Target, a DUF4468 domain-containing protein from Ekhidna: MLLFSLNLVFAQKTYNTEIKSARLNLEGKSLSGYSTQFDFDREDVRKGWWEYAREFGSPLNMKTYYKITIPSETTDGNVDLEIFTQTTEIKGGSSFFLGVANKKYDEQAKSMILDFKKNIYIDYYIELITFRIDKSDDLGKQYRDEELERKRAEILKQINQLEEEVEWLKNKIKTIEKSN

Starting design, a 93-residue minibinder: MSFEEIFKEKAEQAIEQLQQIVDDVDDDDDDDDDLESLVSEIRKVFKDFRRFLVKQVSQLGPQGLKQLLKYSKKIREYLYSVLLQVIDIFMNN

The predicted pose of the binder on its target:
Amino acid sequence: MLLFSLNLVFAQKTYNTEIKSARLNLEGKSLSGYSTQFDFDREDVRKGWWEYAREFGSPLNMKTYYKITIPSETTDGNVDLEIFTQTTEIKGGSSFFLGVANKKYDEQAKSMILDFKKNIYIDYYIELITFRIDKSDDLGKQYRDEELERKRAEILKQINQLEEEVEWLKNKIKTIEKSN
Amino acid sequence: MSFEEIFKEKAEQAIEQLQQIVDDVDDDDDDDDDLESLVSEIRKVFKDFRRFLVKQVSQLGPQGLKQLLKYSKKIREYLYSVLLQVIDIFMNN
Repeated sequence: MLLFSLNLVFAQKTYNTEIKSARLNLEGKSLSGYSTQFDFDREDVRKGWWEYAREFGSPLNMKTYYKITIPSETTDGNVDLEIFTQTTEIKGGSSFFLGVANKKYDEQAKSMILDFKKNIYIDYYIELITFRIDKSDDLGKQYRDEELERKRAEILKQINQLEEEVEWLKNKIKTIEKSN
Repeated sequence: MSFEEIFKEKAEQAIEQLQQIVDDVDDDDDDDDDLESLVSEIRKVFKDFRRFLVKQVSQLGPQGLKQLLKYSKKIREYLYSVLLQVIDIFMNN
């Protein structure tokens, strides 16, 4: 029971779609962009962003911010797209900023933040599901080996609780995927 | 070849890889398969698919980012649909 309750405490992260207009100082110049908050640590979001961004661009660590270059391979006026991001610590988690200098990309910038945020939260819920299914399988083996009927009933109760939590987590993922 | 044709061809390859992963789970008498390993394999297929699309999209110029995000959303939706199906298989065993 206590170990189960401790695992539930770790499942307290909450997804939302809140994005706010923001500005970032880049070496003396102000860049307009957007920010959102995560209830994940700064390092988790920063590493997650690096992995996300390298799938479509070339991230560079600029010491206090990241610059992501998306190459253009067209022969007609090739202008690489540059995205600037910063992850900062706040109470209870982190704040993530994303800006593109060209305002024509504002809708794409917002869409990218939401896509990145969905990836972070859904991946988290899948890890929680995987852990619970693995634990349920382990308890199933203990149940088959246990001879005391009271202990068998306790194990079965734990298995049923884990399966209920898996269903709840699956519904969280479905809700996040349907959100815009 | 148009981008839509390239996308469909690569998506069919990814679907075949995913179907093989799911078939191996259903046909495997060995109970060593764990969900975490299967999740990792499925994520790798979609990661490779995304990287392929990024290379194709970068050739579209300024409209490429819009197309990248459109197909990235579709890939994510399909990925999680597949992962939820695999989770359901494990819960029913």

The site was long and mostly helical, and the binder lay along it with its second and third helices. The target offered a hydrophobic patch around F56, L81 and M112 at one end, an acidic middle around D115 and D123, and a ridge of I126, I129 and I133 beside K170 at the other end. Every structure and binding effect described here was computed, not measured.

## Mutant 1: L83->M/D88->G

On binder helix 3, L83 rested on target I126 and D88 formed a salt bridge with target K170. The pair of substitutions likely disfavored complex formation, and the starting design remained the current lead. The mutant could not be placed reliably on the target. Glycine removes the charge and tends to loosen a helix, but the methionine may also have contributed.

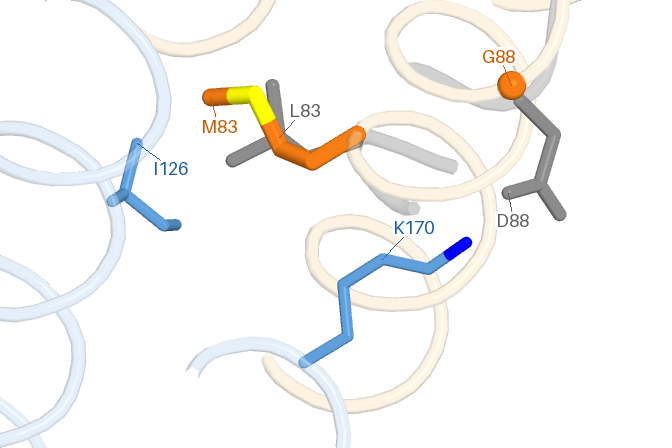
L83->M/D88->G near target I126 and K170, with old side chains in gray, new ones in orange and target residues in blue. Dashes in these pictures mark polar contacts in a single prediction; only those that persist from model to model count as bonds in the text.

## Mutant 2: G61->T

G61, in the loop between the binder's interface helices, grazed target S72 and T74. Threonine here was expected to weaken the complex and was dropped. No dependable model of the complex emerged; perhaps the turn needed a backbone shape that a branched side chain resists.

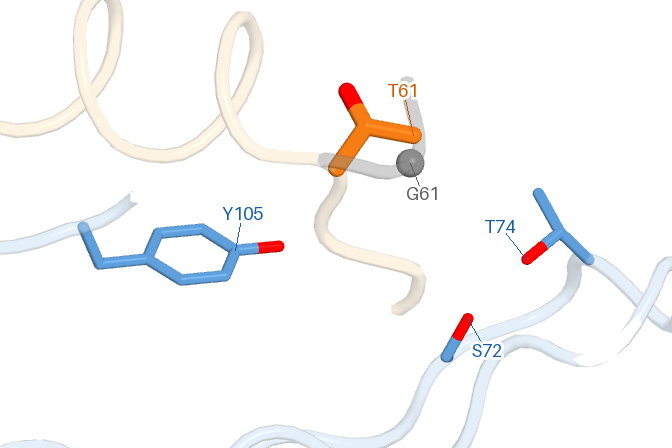
G61->T with target S72, T74 and Y105.

## Mutant 3: L35->A

L35 of binder helix 2 lay against target T130 and I133. Shortening it to alanine seemed inconsequential for predicted binding, and leucine stayed. Alanine still met both residues, its backbone hydrogen-bonded to target D134, and binder V39 reached target T130. A slightly closer approach may have made up for the lost bulk.

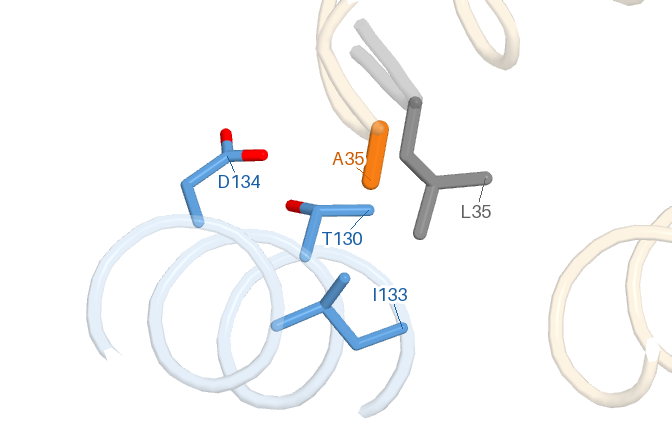
L35->A with target T130, I133 and D134.

## Mutant 4: S58->N

At the other end of binder helix 2, S58 skimmed target P71, S72 and E73. Computationally, the asparagine mutant bound comparably to the current lead, and it was not kept. N58 only brushed target E73, as suits a peripheral position. Salt bridges from binder R50 to target E55 and from binder R76 to target E177 disappeared at no evident cost.

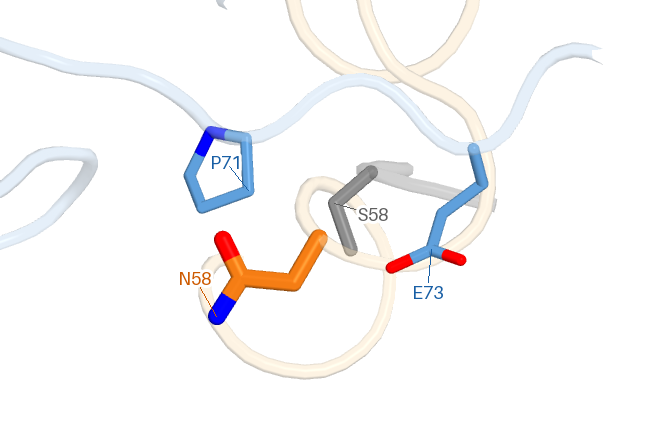
S58->N with target P71 and E73.

## Mutant 5: L68->V/R76->I

On binder helix 3, L68 touched target F56, while R76 bridged target D115 and E177 and lay against K118. Once both substitutions were introduced, the predicted interaction weakened sharply, leaving no trustworthy arrangement to inspect. Valine may have covered the aromatic ring less well, and isoleucine could not pair with the acids, but their effects were not separable.

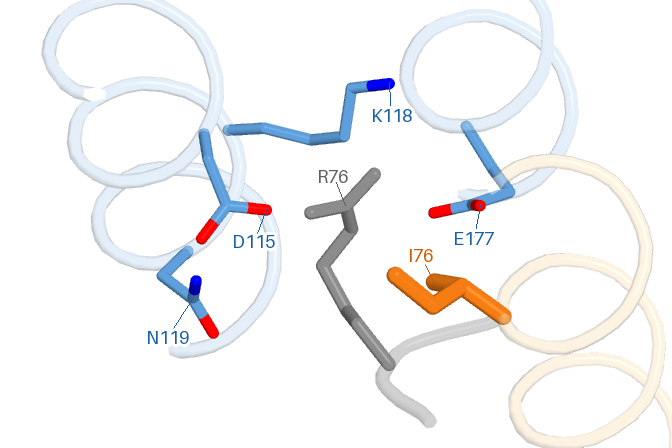
R76->I with target D115, K118, N119 and E177.

## Mutant 6: V54->K/M91->L

Binder V54, on helix 2, contacted target F56, and M91, at the end of helix 3, contacted target I133 and V166. Together the substitutions were predicted to strengthen binding, and this mutant became the current lead.

L91 settled against target E163 and V166, while K54 made only glancing contact with target R54, E55 and G57. Binder P62 gained packing with target I70, S72 and L81. Leucine may have fitted its patch better, or lysine may have suited the polar rim near target E55; neither was tested alone.

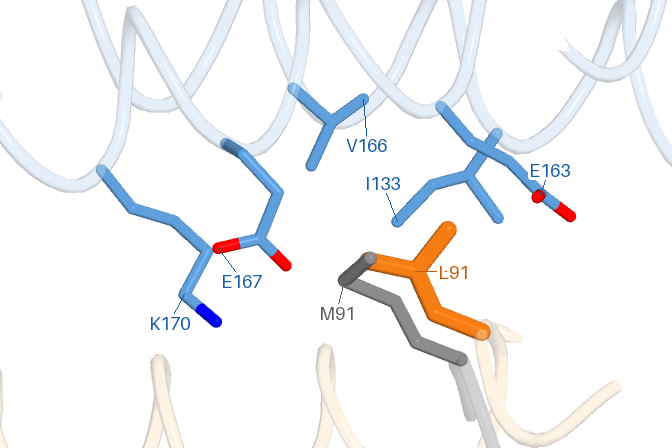
M91->L with target I133, E163, V166, E167 and K170.

## Mutant 7: P62->G

In the binder's loop, P62 now sat among target I70, S72, L81 and Y105. Replacing it with glycine likely favored complex formation by a large margin, and the substitution was carried forward.

G62 itself only grazed target E73, but contacts changed at both ends of the site. Binder K54 hydrogen-bonded to the backbone of target G57, and binder D34 and the L35 backbone engaged target D134. Removing the rigid proline ring probably let the binder reseat itself, which was worth more than the local packing it gave up.

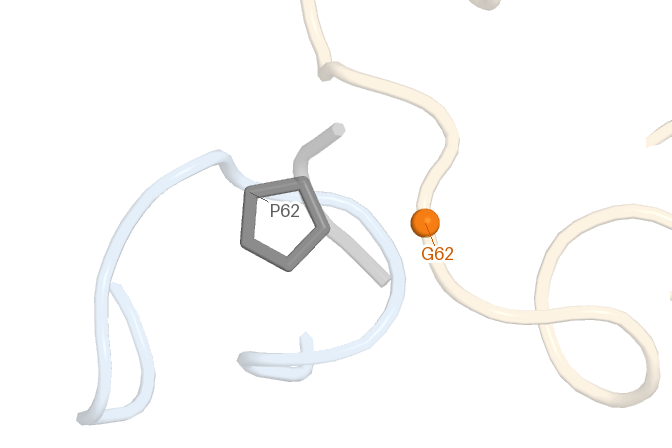
P62->G, with the old binder laid onto the new pose and no target residue close enough to draw.

## Mutant 8: L68->V/I87->L

Binder L68 lay on target F56, and I87, farther along helix 3, on target I129 and I133. These conservative substitutions were expected to weaken the complex greatly and were discarded. V68 still reached F56, and L87 kept its partners and added target T130, but binder F90 lost target I133 and the L35 backbone lost its bond to target D134. Side-chain shape seemed to matter. L68->V had now appeared in two large losses, though never alone.

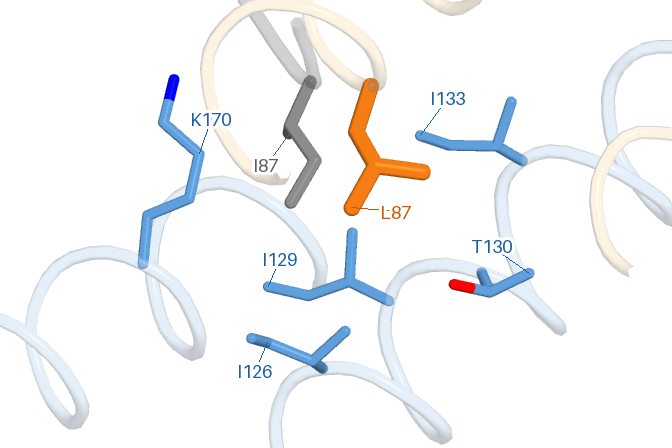
I87->L with target I126, I129, T130, I133 and K170.

## Mutant 9: L35->R/Q63->N

Binder L35 touched target T130 and I133 and bonded through its backbone to D134; Q63, in the binder's loop, skimmed target T74 and T75. Placed in the current lead, the pair seemed strongly unfavorable to predicted binding. R35 found no lasting partner, neighboring D34 left target D134, and N63 merely brushed target T74. Since alanine had been tolerated at 35, a long charged side chain beside the hydrophobic ridge was a likelier problem than the absence of leucine, although N63 could share the blame.

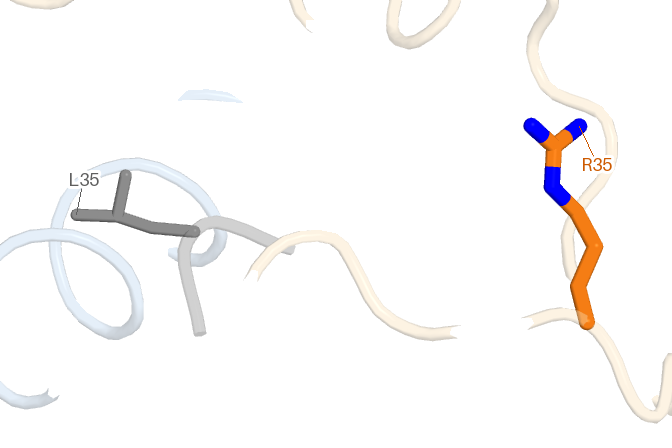
L35->R, with the old binder laid onto the new pose and no target residue near enough to show.

## Mutant 10: R43->Y/S58->K

Midway along binder helix 2, R43 formed a salt bridge with target D123, while S58 lightly touched target E73 and T74. Computationally, the double mutant bound more favorably than the current lead and replaced it. Y43 both hydrogen-bonded to D123 and leaned against it, whereas K58 only grazed E73. Tyrosine may have added packing while preserving a polar bond, and lysine may have added a loose attraction to the glutamate. The credit could not be divided.

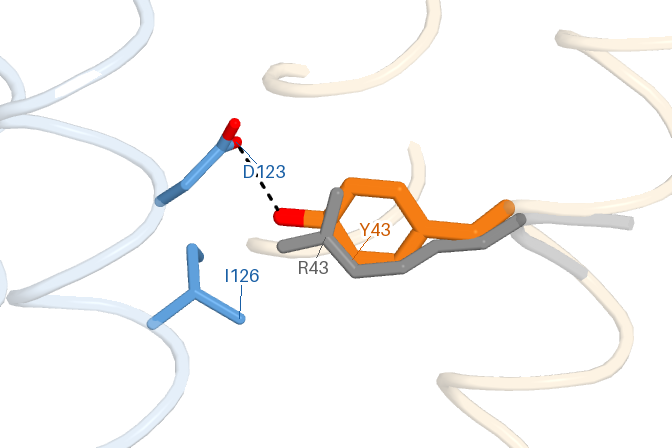
R43->Y with target D123 and I126.

## Mutant 11: E36->R/L69->F

Binder E36, early in helix 2, touched target T130 and made a backbone hydrogen bond to D134 despite their like charges. L69, on binder helix 3, nestled among target F56, Q108 and M112. With both substitutions in place, the modelled interaction weakened greatly. R36 kept T130 but formed no salt bridge with D134 and lost the hydrogen bond; F69 kept F56 and M112 but lost Q108. The ring may have been too bulky, or the arginine may have unsettled the end of its helix.

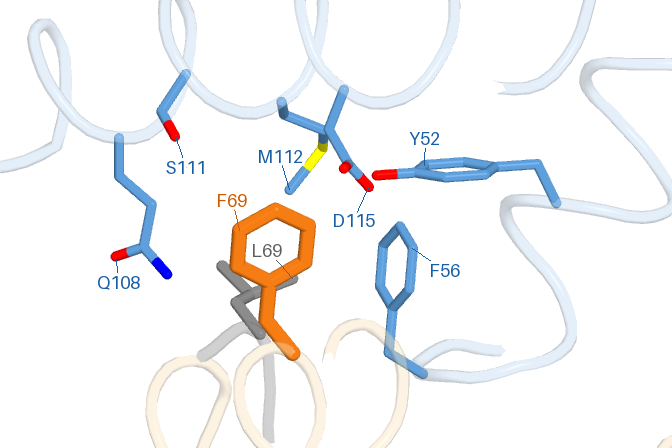
L69->F with target Y52, F56, Q108, S111, M112 and D115.

## Mutant 12: R50->A/L65->F

Binder R50, on helix 2, lay against target E55. L65, early in binder helix 3, contacted target I70, T74 and Y105 and shared a backbone hydrogen bond with T74. The substitutions were predicted to leave binding about unchanged and were not adopted. A50 still touched E55, and F65 met target F56, I70, L81 and M112. This new packing may have offset the loss of backbone bonds to target T74 and D134.

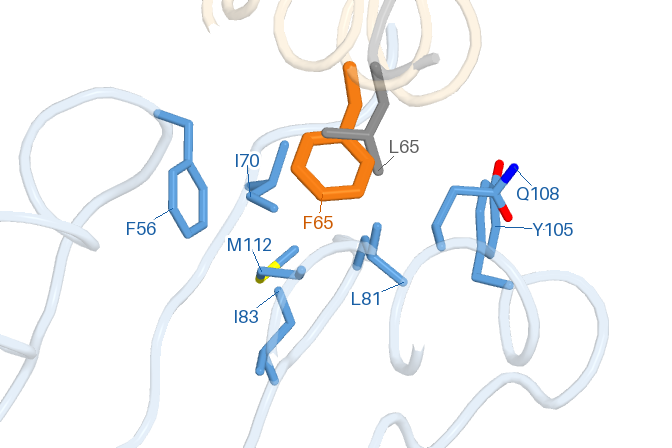
L65->F with target F56, I70, L81, I83, Y105, Q108 and M112.

## Mutant 13: F46->Q

F46, on binder helix 2, had no persistent contact with the target. Glutamine here likely disfavored complex formation severely. Q46 found no partner either, and binder residues 34 to 36 lost contacts with target T130 and D134. Similar losses had been tolerated in the previous mutant, so the contacts did not explain the result. The phenylalanine may have supported the binder's own core and held its helices in register.

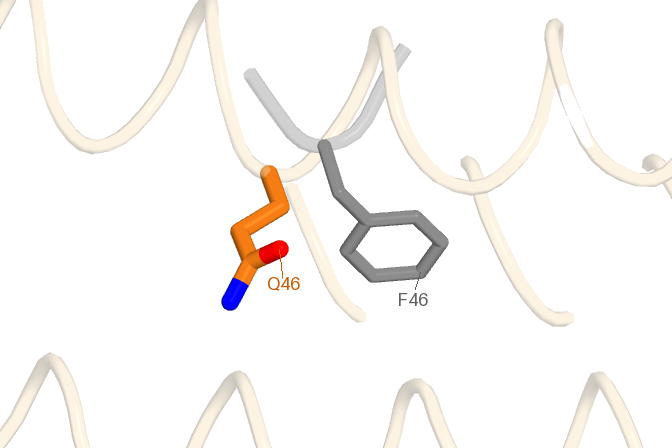
F46->Q, with no target residue close enough to draw.

## Mutant 14: K66->P/K73->S

On binder helix 3, K66 brushed target Q108 and K73 rested against target D115. This pair was expected to weaken the complex and was set aside. P66 packed against Q108, but S73 no longer engaged the target. Proline may have strained the helix, and serine withdrew both reach and positive charge from an acidic surface.

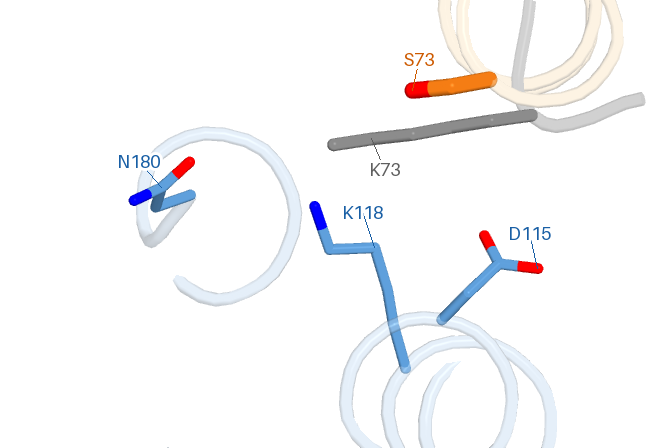
K73->S with target D115, K118 and N180.

## Mutant 15: K58->F/K66->E

Both binder lysines were peripheral, K58 just reaching target E73 and K66 target Q108. Once they were replaced, the predicted interaction weakened, and the current lead stood. F58 lay on target P71 and E66 made no stable contact, while binder L65 lost its hold on target T74 and binder L69 left target F56. The ring may have displaced this end of the binder, or the more negative charge may have suited the acidic site poorly.

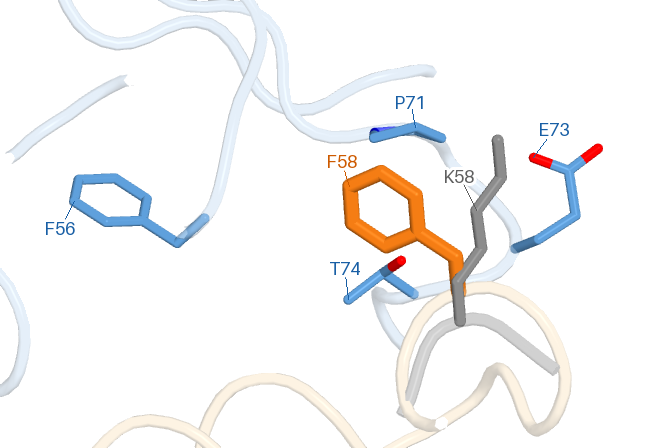
K58->F with target F56, P71, E73 and T74.

## The final design and what the target wants

The best design was mutant 10, which carried R43->Y/V54->K/S58->K/P62->G/M91->L. It was predicted to bind far better than the start, with a confidently modelled interface.

Final sequence: MSFEEIFKEKAEQAIEQLQQIVDDVDDDDDDDDDLESLVSEIYKVFKDFRRFLKKQVKQLGGQGLKQLLKYSKKIREYLYSVLLQVIDIFLNN

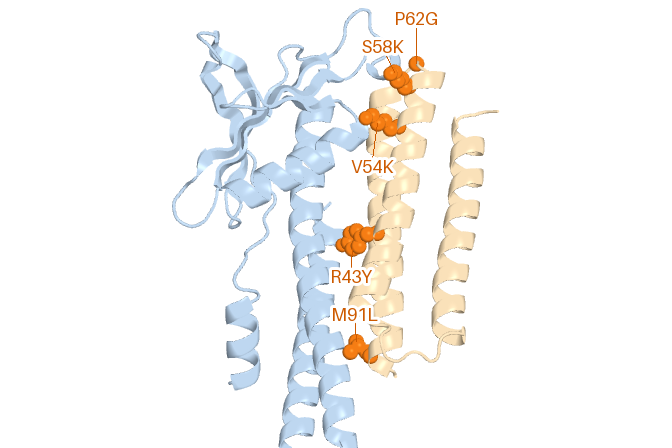
The final complex, with the target in pale blue, the binder in pale orange and side chains that differ from the start as orange spheres.

The predictions favored a binder with aliphatic side chains at both ends of the site and polar ones between. Binder L65, L68 and L69 covered the target patch around F56, I70 and M112. Binder L35, L83, L84, I87 and L91, joined by F90, covered the target's isoleucine ridge and the neighboring V166 and I173, with binder D88 paired to target K170. In the middle, binder Y43, K73, R76 and Y80 offered hydrogen-bond donors and positive charge to target D115, N119 and D123.

The clearest single preferences lay off the main contact surface: glycine at binder positions 61 and 62, and phenylalanine at 46. Alanine at 35, asparagine at 58, and alanine at 50 together with phenylalanine at 65 were tolerated. On the less certain evidence of paired substitutions, the predictions argued against arginine at 35 or 36, reshaping the side chains at 68, 69, 83 or 87, putting proline or glycine into helix 3, and removing the positive charges at 58, 66, 73 or 76.